# Fitting a nanobody to a polar, acidic surface

A surface rich in carboxylates, threonines and exposed backbone is comfortable in water. A binder has to replace the hydrogen bonds it displaces, with only a few hydrophobic side chains to bury in return. That is the problem posed by this site on a transcriptional regulator from Micromonosporaceae.

Target sequence: MAETLTALHGPTEGTVTLPRHLDWSGQAEYDLDRPARLASMYKVVLTEASTAEDLHTWLDADLLRRLWPTLWLPPQLRQRWEEAFPELAATRSNAA

Starting nanobody: QVQLQESGGGLVQAGGSLRLSCVASGRTISDNTNVWFRQAPGKERKFVAAITRRRTKYAESVKGRFTISRDNAKNTVHLQMNSLKPEDTAVYYCHSIDAKYGEDYWGKGTQVTVSS

Computed backbone of the complex, before any changes:
Amino acid sequence: MAETLTALHGPTEGTVTLPRHLDWSGQAEYDLDRPARLASMYKVVLTEASTAEDLHTWLDADLLRRLWPTLWLPPQLRQRWEEAFPELAATRSNAA
Amino acid sequence: QVQLQESGGGLVQAGGSLRLSCVASGRTISDNTNVWFRQAPGKERKFVAAITRRRTKYAESVKGRFTISRDNAKNTVHLQMNSLKPEDTAVYYCHSIDAKYGEDYWGKGTQVTVSS
């Protein structure tokens, strides 16, 4: 679990290749300028991260807030994040 | 691979300024996300500032006082620290994220001490 959202300082544009421990699918390359690929990378990192550093390195706070309302996540994972970061829960009430 | 070396730390009185440098060797870091963190003894490492190709970001506690910049010709990232306060005392670390290859690198840190 990330310690604070402001610690999330990952890449926000261009092509990203995730390290193997986060994405071992052989399709670890993501073009963040394509919205569907950006969302897919965020789902992968959120579900596969094993350390807070994985989250800090590969996710960006502003992008996470923007994507949060539309990301498909396991319900327990989503709940843990929204309990730790109430501002993410708020994005769902403000997104249309 | 990439090696990062921080420099420019030291002892300074409150209200003073320091300029930190993070010099990379190996591959260029000009397209990386380059980040400064700091860590006070016994505390968590905290975000200070980041620079990408397109934008800069700052922690609220340093906004207006610190400036991150990049010198691509020298493969170096800088942190200009003005109006320093005792609470800025920490080891400052450089972090570089090479998104293209899925790699990230840390420097060894440089001590900044701000006396009152």

All structures and binding outcomes here are computed predictions, not measurements. Each variant is compared with the template, the best design so far. Numbering is sequential along each chain rather than antibody-style, and residues belong to the binder unless marked as the target's.

## 1. T33I and G102Y

The predicted affinity with T33I in CDR1 and G102Y in CDR3 trails that of the starting design. Neither sequence docks convincingly, so contacts cannot explain the difference.

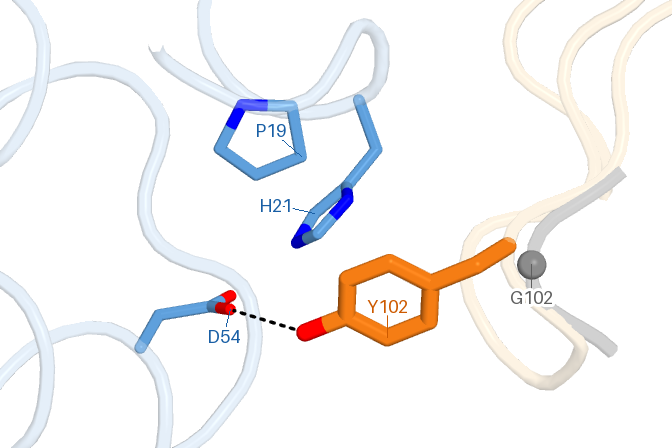
G102Y near target P19, H21 and D54, with the old binder laid onto the new pose (old side chain gray, new orange, target blue). The close-ups each come from a single predicted structure, whose polar contacts are dashed; some don't hold up in repeat predictions, and the text doesn't count them.

## 2. D104K

For D104K, the computed verdict is an impaired binder. This reverses a CDR3 charge, but without a reliable pose its partners are unknown. The starting design remains the template.

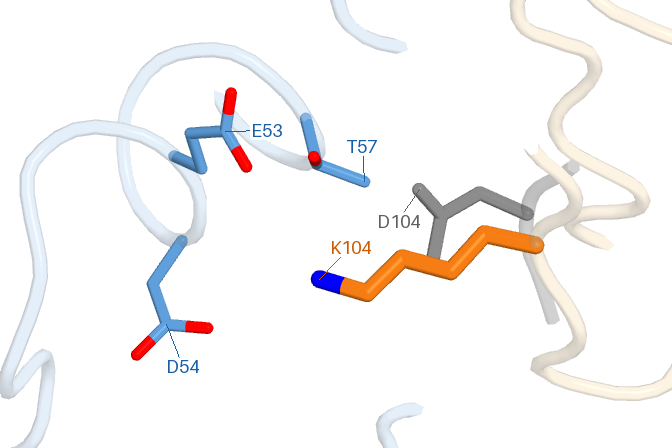
D104K with target E53, D54 and T57.

## 3. K100R and Y101R

With K100R and Y101R in CDR3, the binder's modelled hold is stronger, and this becomes the template. A credible pose emerges: R100 hydrogen-bonds through its backbone to target T17, on a strand, while R101 only grazes that residue. Neither contact clearly calls for arginine, and neither change can take sole credit.

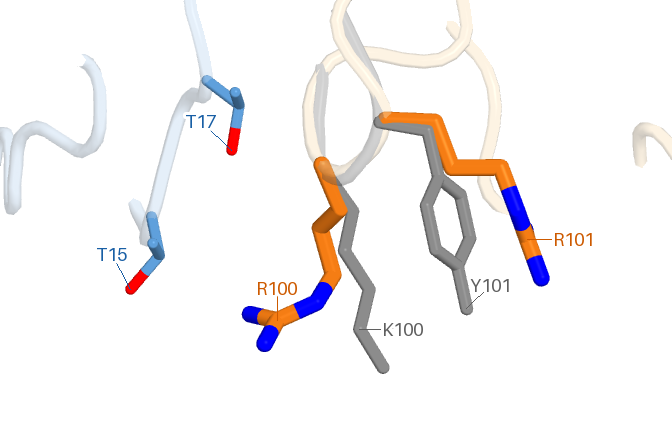
K100R and Y101R with target T15 and T17.

## 4. A99I

Once A99I is made, the binder is predicted to bind more tightly, and the change is kept. In CDR3, alanine already rests against target P11 and V16 and pairs backbone to backbone with target T17. Isoleucine preserves all this and also reaches target W58, probably filling a hydrophobic patch more completely. Elsewhere, F37 meets target E53, while D104 leaves target T57.

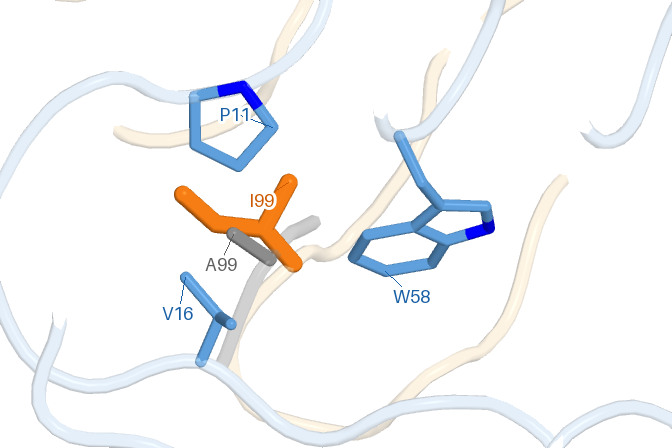
A99I with target P11, V16 and W58.

## 5. K57D and R100Y

The affinity expected from K57D and R100Y falls far below the template's. K57, in CDR2, forms a salt bridge with target D60 in the template, and R100 hydrogen-bonds to target T17 and the backbone of target T15. The variant has no dependable pose. Repulsion between aspartates is plausible, though losing the arginine could also matter.

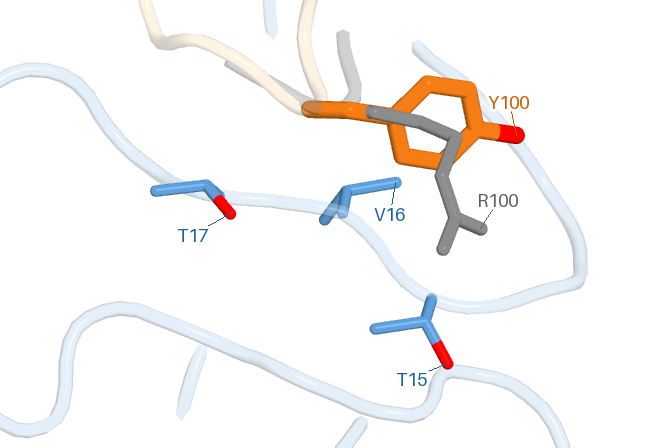
R100Y near target T15, V16 and T17, with the variant laid onto the earlier pose.

## 6. I97L, I99V and G102P

I97L, I99V and G102P give a severely impaired binder in the prediction, with no trustworthy placement. The template's I97 lies against target T57 and W58, I99 covers the adjoining hydrophobic patch, and G102 brushes target T17, P19 and W58. Altered branching, shorter reach or proline's rigid backbone could each disturb this CDR3 fit.

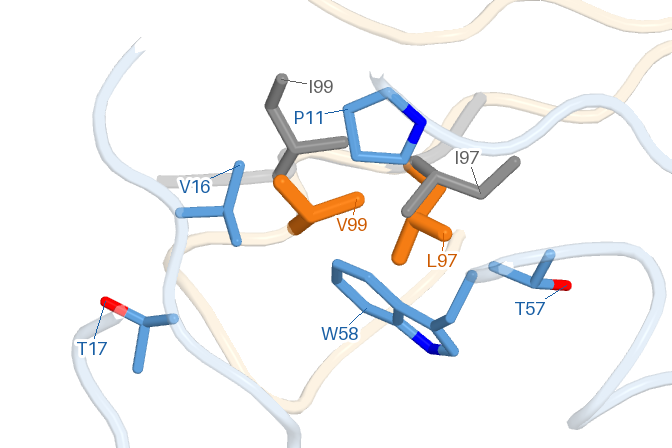
I97L and I99V near target P11, V16, T17, T57 and W58, with the variant laid onto the earlier pose.

## 7. D31T, K57N and I99A

With D31T, K57N and I99A, the computed hold is far weaker and the pose uncertain. D31, in CDR1, has no consistent partner to lose. The likelier causes are removing the charge that pairs K57 with target D60 and trimming the side chain that reaches target W58.

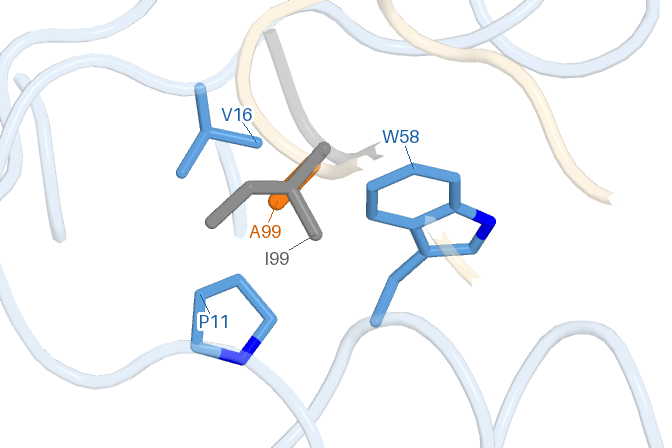
I99A with target P11, V16 and W58.

## 8. R54E

With R54E in CDR2, the binder is expected to bind about as before, so the template stays. Arginine leans on target E13. Glutamate keeps that contact and adds a hydrogen bond to target T12, but brings two negative charges close together. The gain and the cost may cancel.

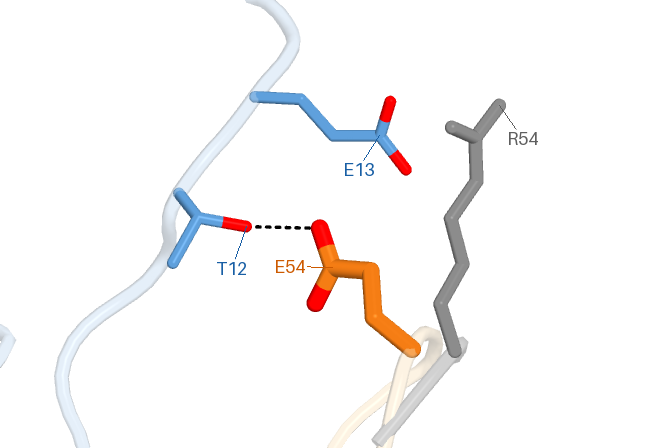
R54E with target T12 and E13.

## 9. I99A and D104E

The modelled affinity with I99A and D104E trails the template's, and the pose is again unreliable. D104 has no lasting contact in the template, whereas I99 touches target P11, V16 and W58. Undoing the isoleucine gain from variant 4 is the more likely cause.

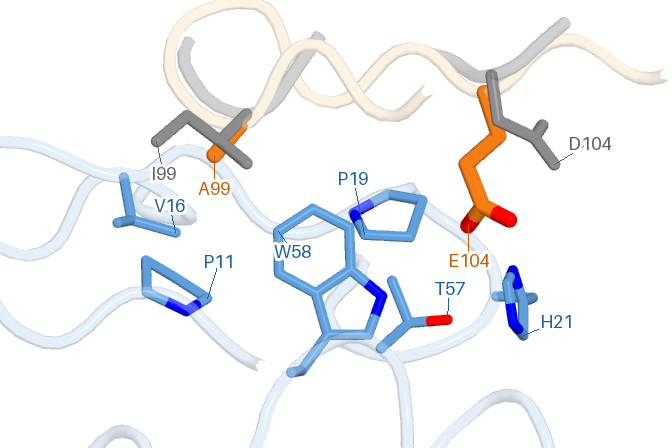
I99A and D104E with target P11, V16, P19, H21, T57 and W58.

## 10. R54E, H95R and D104E

For R54E, H95R and D104E, the predicted verdict is a greatly improved binder, and all three enter the template. E54 hydrogen-bonds to both the side chain and backbone of target T12. In CDR3, where H95 only skims target E53, the longer R95 lies against it and hydrogen-bonds to target T57. E104 reaches target P19, where aspartate has no steady partner.

Other residues shift too. R45 forms a salt bridge with target E53, R53 bonds to the backbone of target E13, and R55 settles against target H9, while K57 loses its bridge to target D60. The new network apparently outweighs placing E54 near target E13 and E104 near target D54. R54E alone is about neutral, so the gain seems to need at least one of its companions.

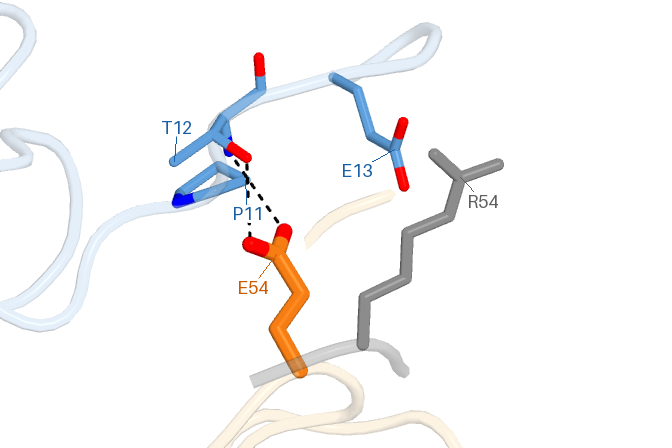
R54E with target P11, T12 and E13.

## 11. R55K

In the R55K variant, the predicted hold is weaker. This CDR2 arginine touches target H9, hydrogen-bonds to the backbone of target G10 and forms a salt bridge with target D60. Lysine keeps only the bridge, and R53 also loses its bond to target E13. Arginine's flat, donor-rich tip seems to supply more than charge.

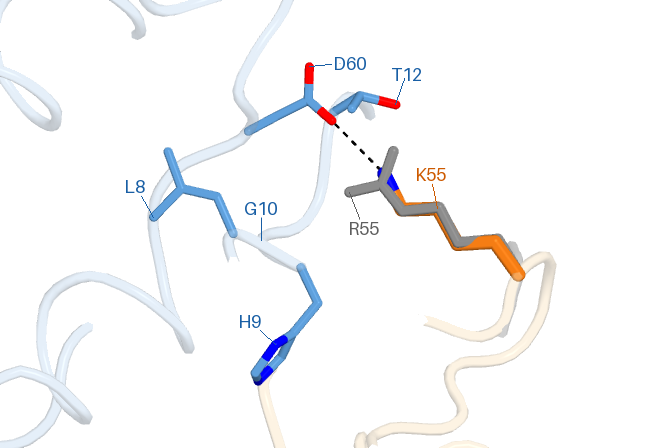
R55K with target L8, H9, G10, T12 and D60.

## 12. R53N

Once R53N is made in CDR2, the binder is computed to bind far more loosely. Arginine bonds to the backbone of target E13, while the shorter asparagine finds no stable partner. V35 also leaves target H9, E54 loses the backbone of target T12, and E104 leaves target P19, suggesting that R53 helps seat the wider interface.

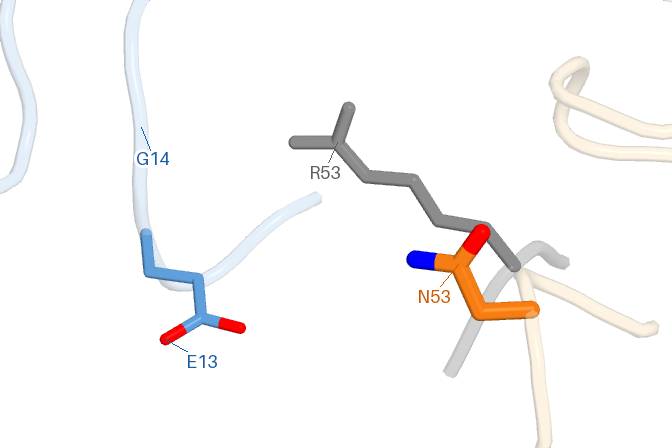
R53N with target E13 and G14.

## 13. T33N and I97V

The affinity predicted for T33N and I97V falls short of the template's. N33 turns a glancing contact with target H9 into a hydrogen bond to its backbone, and V97, like isoleucine, touches target T57 and W58. However, R53 loses its bond to target E13 and E104 leaves target P19, which may outweigh the local gain.

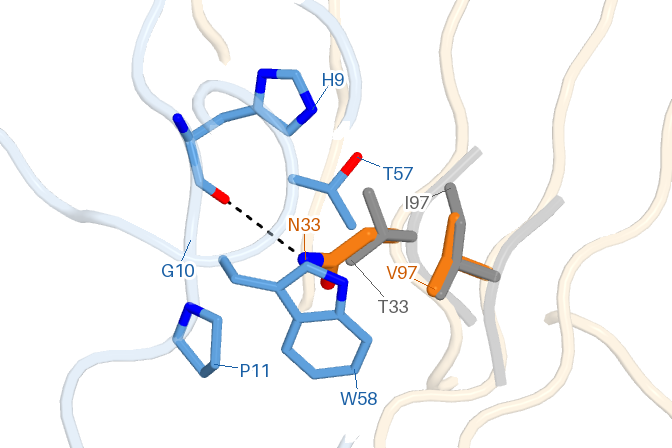
T33N and I97V with target H9, G10, P11, T57 and W58.

## 14. T33N and R55K

T33N with R55K yields a heavily impaired binder in the model. N33 again bonds to the backbone of target H9, and K55 trades arginine's contacts with target H9 and G10 for a second salt bridge, to target D62. K46 pairs with target E3, and K57 with target D60 and the backbone of target L8.

Meanwhile, R53 and E54 lose their bonds to the target backbone, and E104 leaves target P19. Extra salt bridges appear to be poor compensation, perhaps because water competes well for exposed charges.

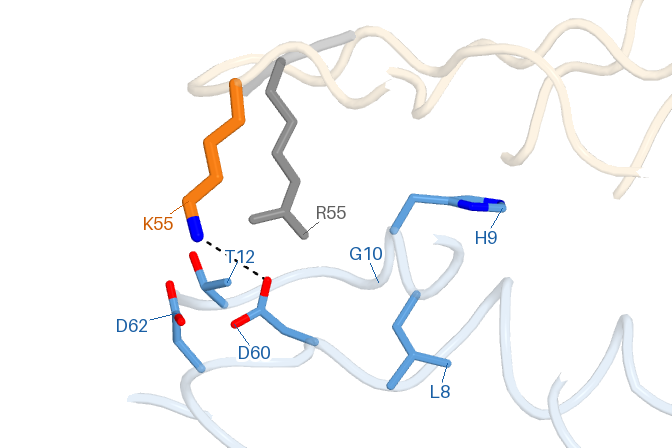
R55K with target L8, H9, G10, T12, D60 and D62.

## 15. R53N and R55K

With R53N and R55K, the expected hold is far weaker. Both arginines' contacts vanish: N53 has no regular partner and K55 merely brushes target T12. E54 loses both hydrogen bonds to that threonine. K57 gains a bond to the backbone of target L8 and E54 moves away from the charge of target E13, but CDR2 seems largely to have let go.

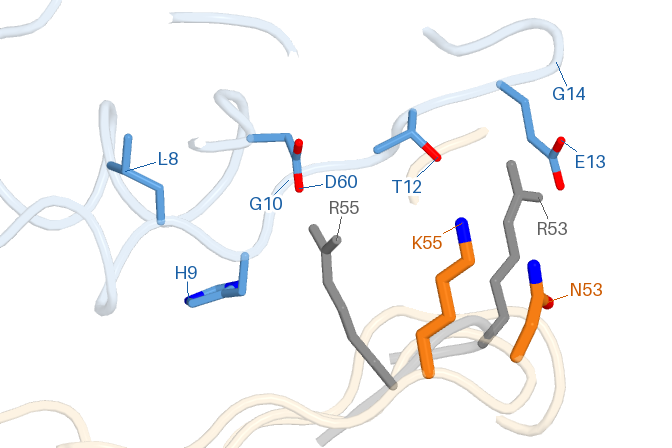
R53N and R55K with target H9, G10, T12, E13 and D60.

## 16. E54M and R95K

With E54M and R95K in place, the binder is predicted to bind much more loosely. Methionine removes the like-charge pairing with target E13 but forfeits the hydrogen bonds to target T12. K95 only skims target E53 and T57, both of which arginine engages.

R53 exchanges its backbone bond for a salt bridge with target E13, K57 regains target D60, and R55 loses target H9 and G10. Ion pairs again seem a poor substitute, although the effects of the two changes cannot be separated.

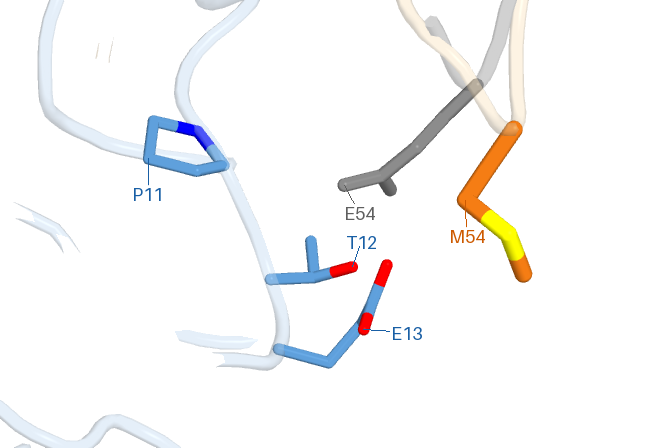
E54M with target P11, T12 and E13.

## 17. A50S and I99L

The computed affinity with A50S and I99L lags far behind the template's. Local contacts do not explain it: S50 in CDR2 still touches target H9, and L99 keeps all of isoleucine's partners. Elsewhere, K57 gains a bond to the backbone of target L8, but R45 loses target E53, E54 the backbone of target T12, and R55 target H9. A small change in shape or polarity may shift how the binder sits.

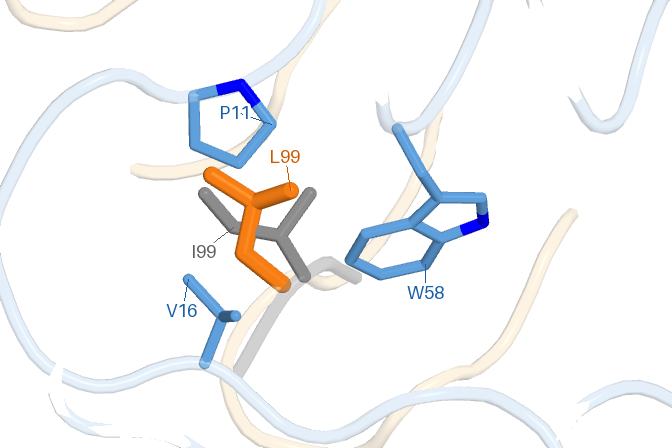
I99L with target P11, V16 and W58.

## What this target wants

The best design is variant 10, which carries R54E, H95R, A99I, K100R, Y101R and D104E. It is predicted to bind far better than the start, with moderate confidence in its interface.

Final sequence: QVQLQESGGGLVQAGGSLRLSCVASGRTISDNTNVWFRQAPGKERKFVAAITRERTKYAESVKGRFTISRDNAKNTVHLQMNSLKPEDTAVYYCRSIDIRRGEEYWGKGTQVTVSS

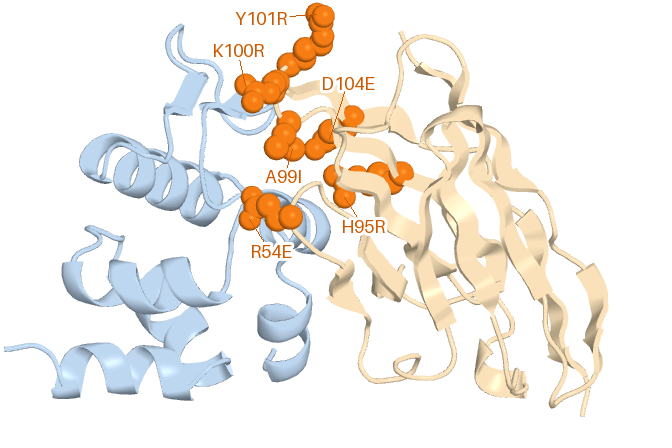
The final complex, with the target pale blue, the binder pale orange and side chains that differ from the start as orange spheres.

In CDR3, the predictions favor isoleucine at 99 against target P11, V16 and W58, with I97 alongside. The backbones of residues 99, 100 and 102 hydrogen-bond to target T17. The long side chains of R95 and E104 reach target T57 and P19 respectively, though these, like R100 and R101, are supported only in combination.

In CDR2, they favor arginines at 53 and 55 and a hydrogen-bonding residue such as glutamate at 54, all bonded to the backbone of the target loop from G10 to E13. Around this core, V35, F47, A50 and K57 surround target H9, while F37 and R45 meet target E53.

The predictions argue against shrinking I99, or replacing R53 with asparagine or R55 with lysine. Above all, they disfavor giving up hydrogen bonds to the target's backbone for extra salt bridges, however inviting its acidic surface looks.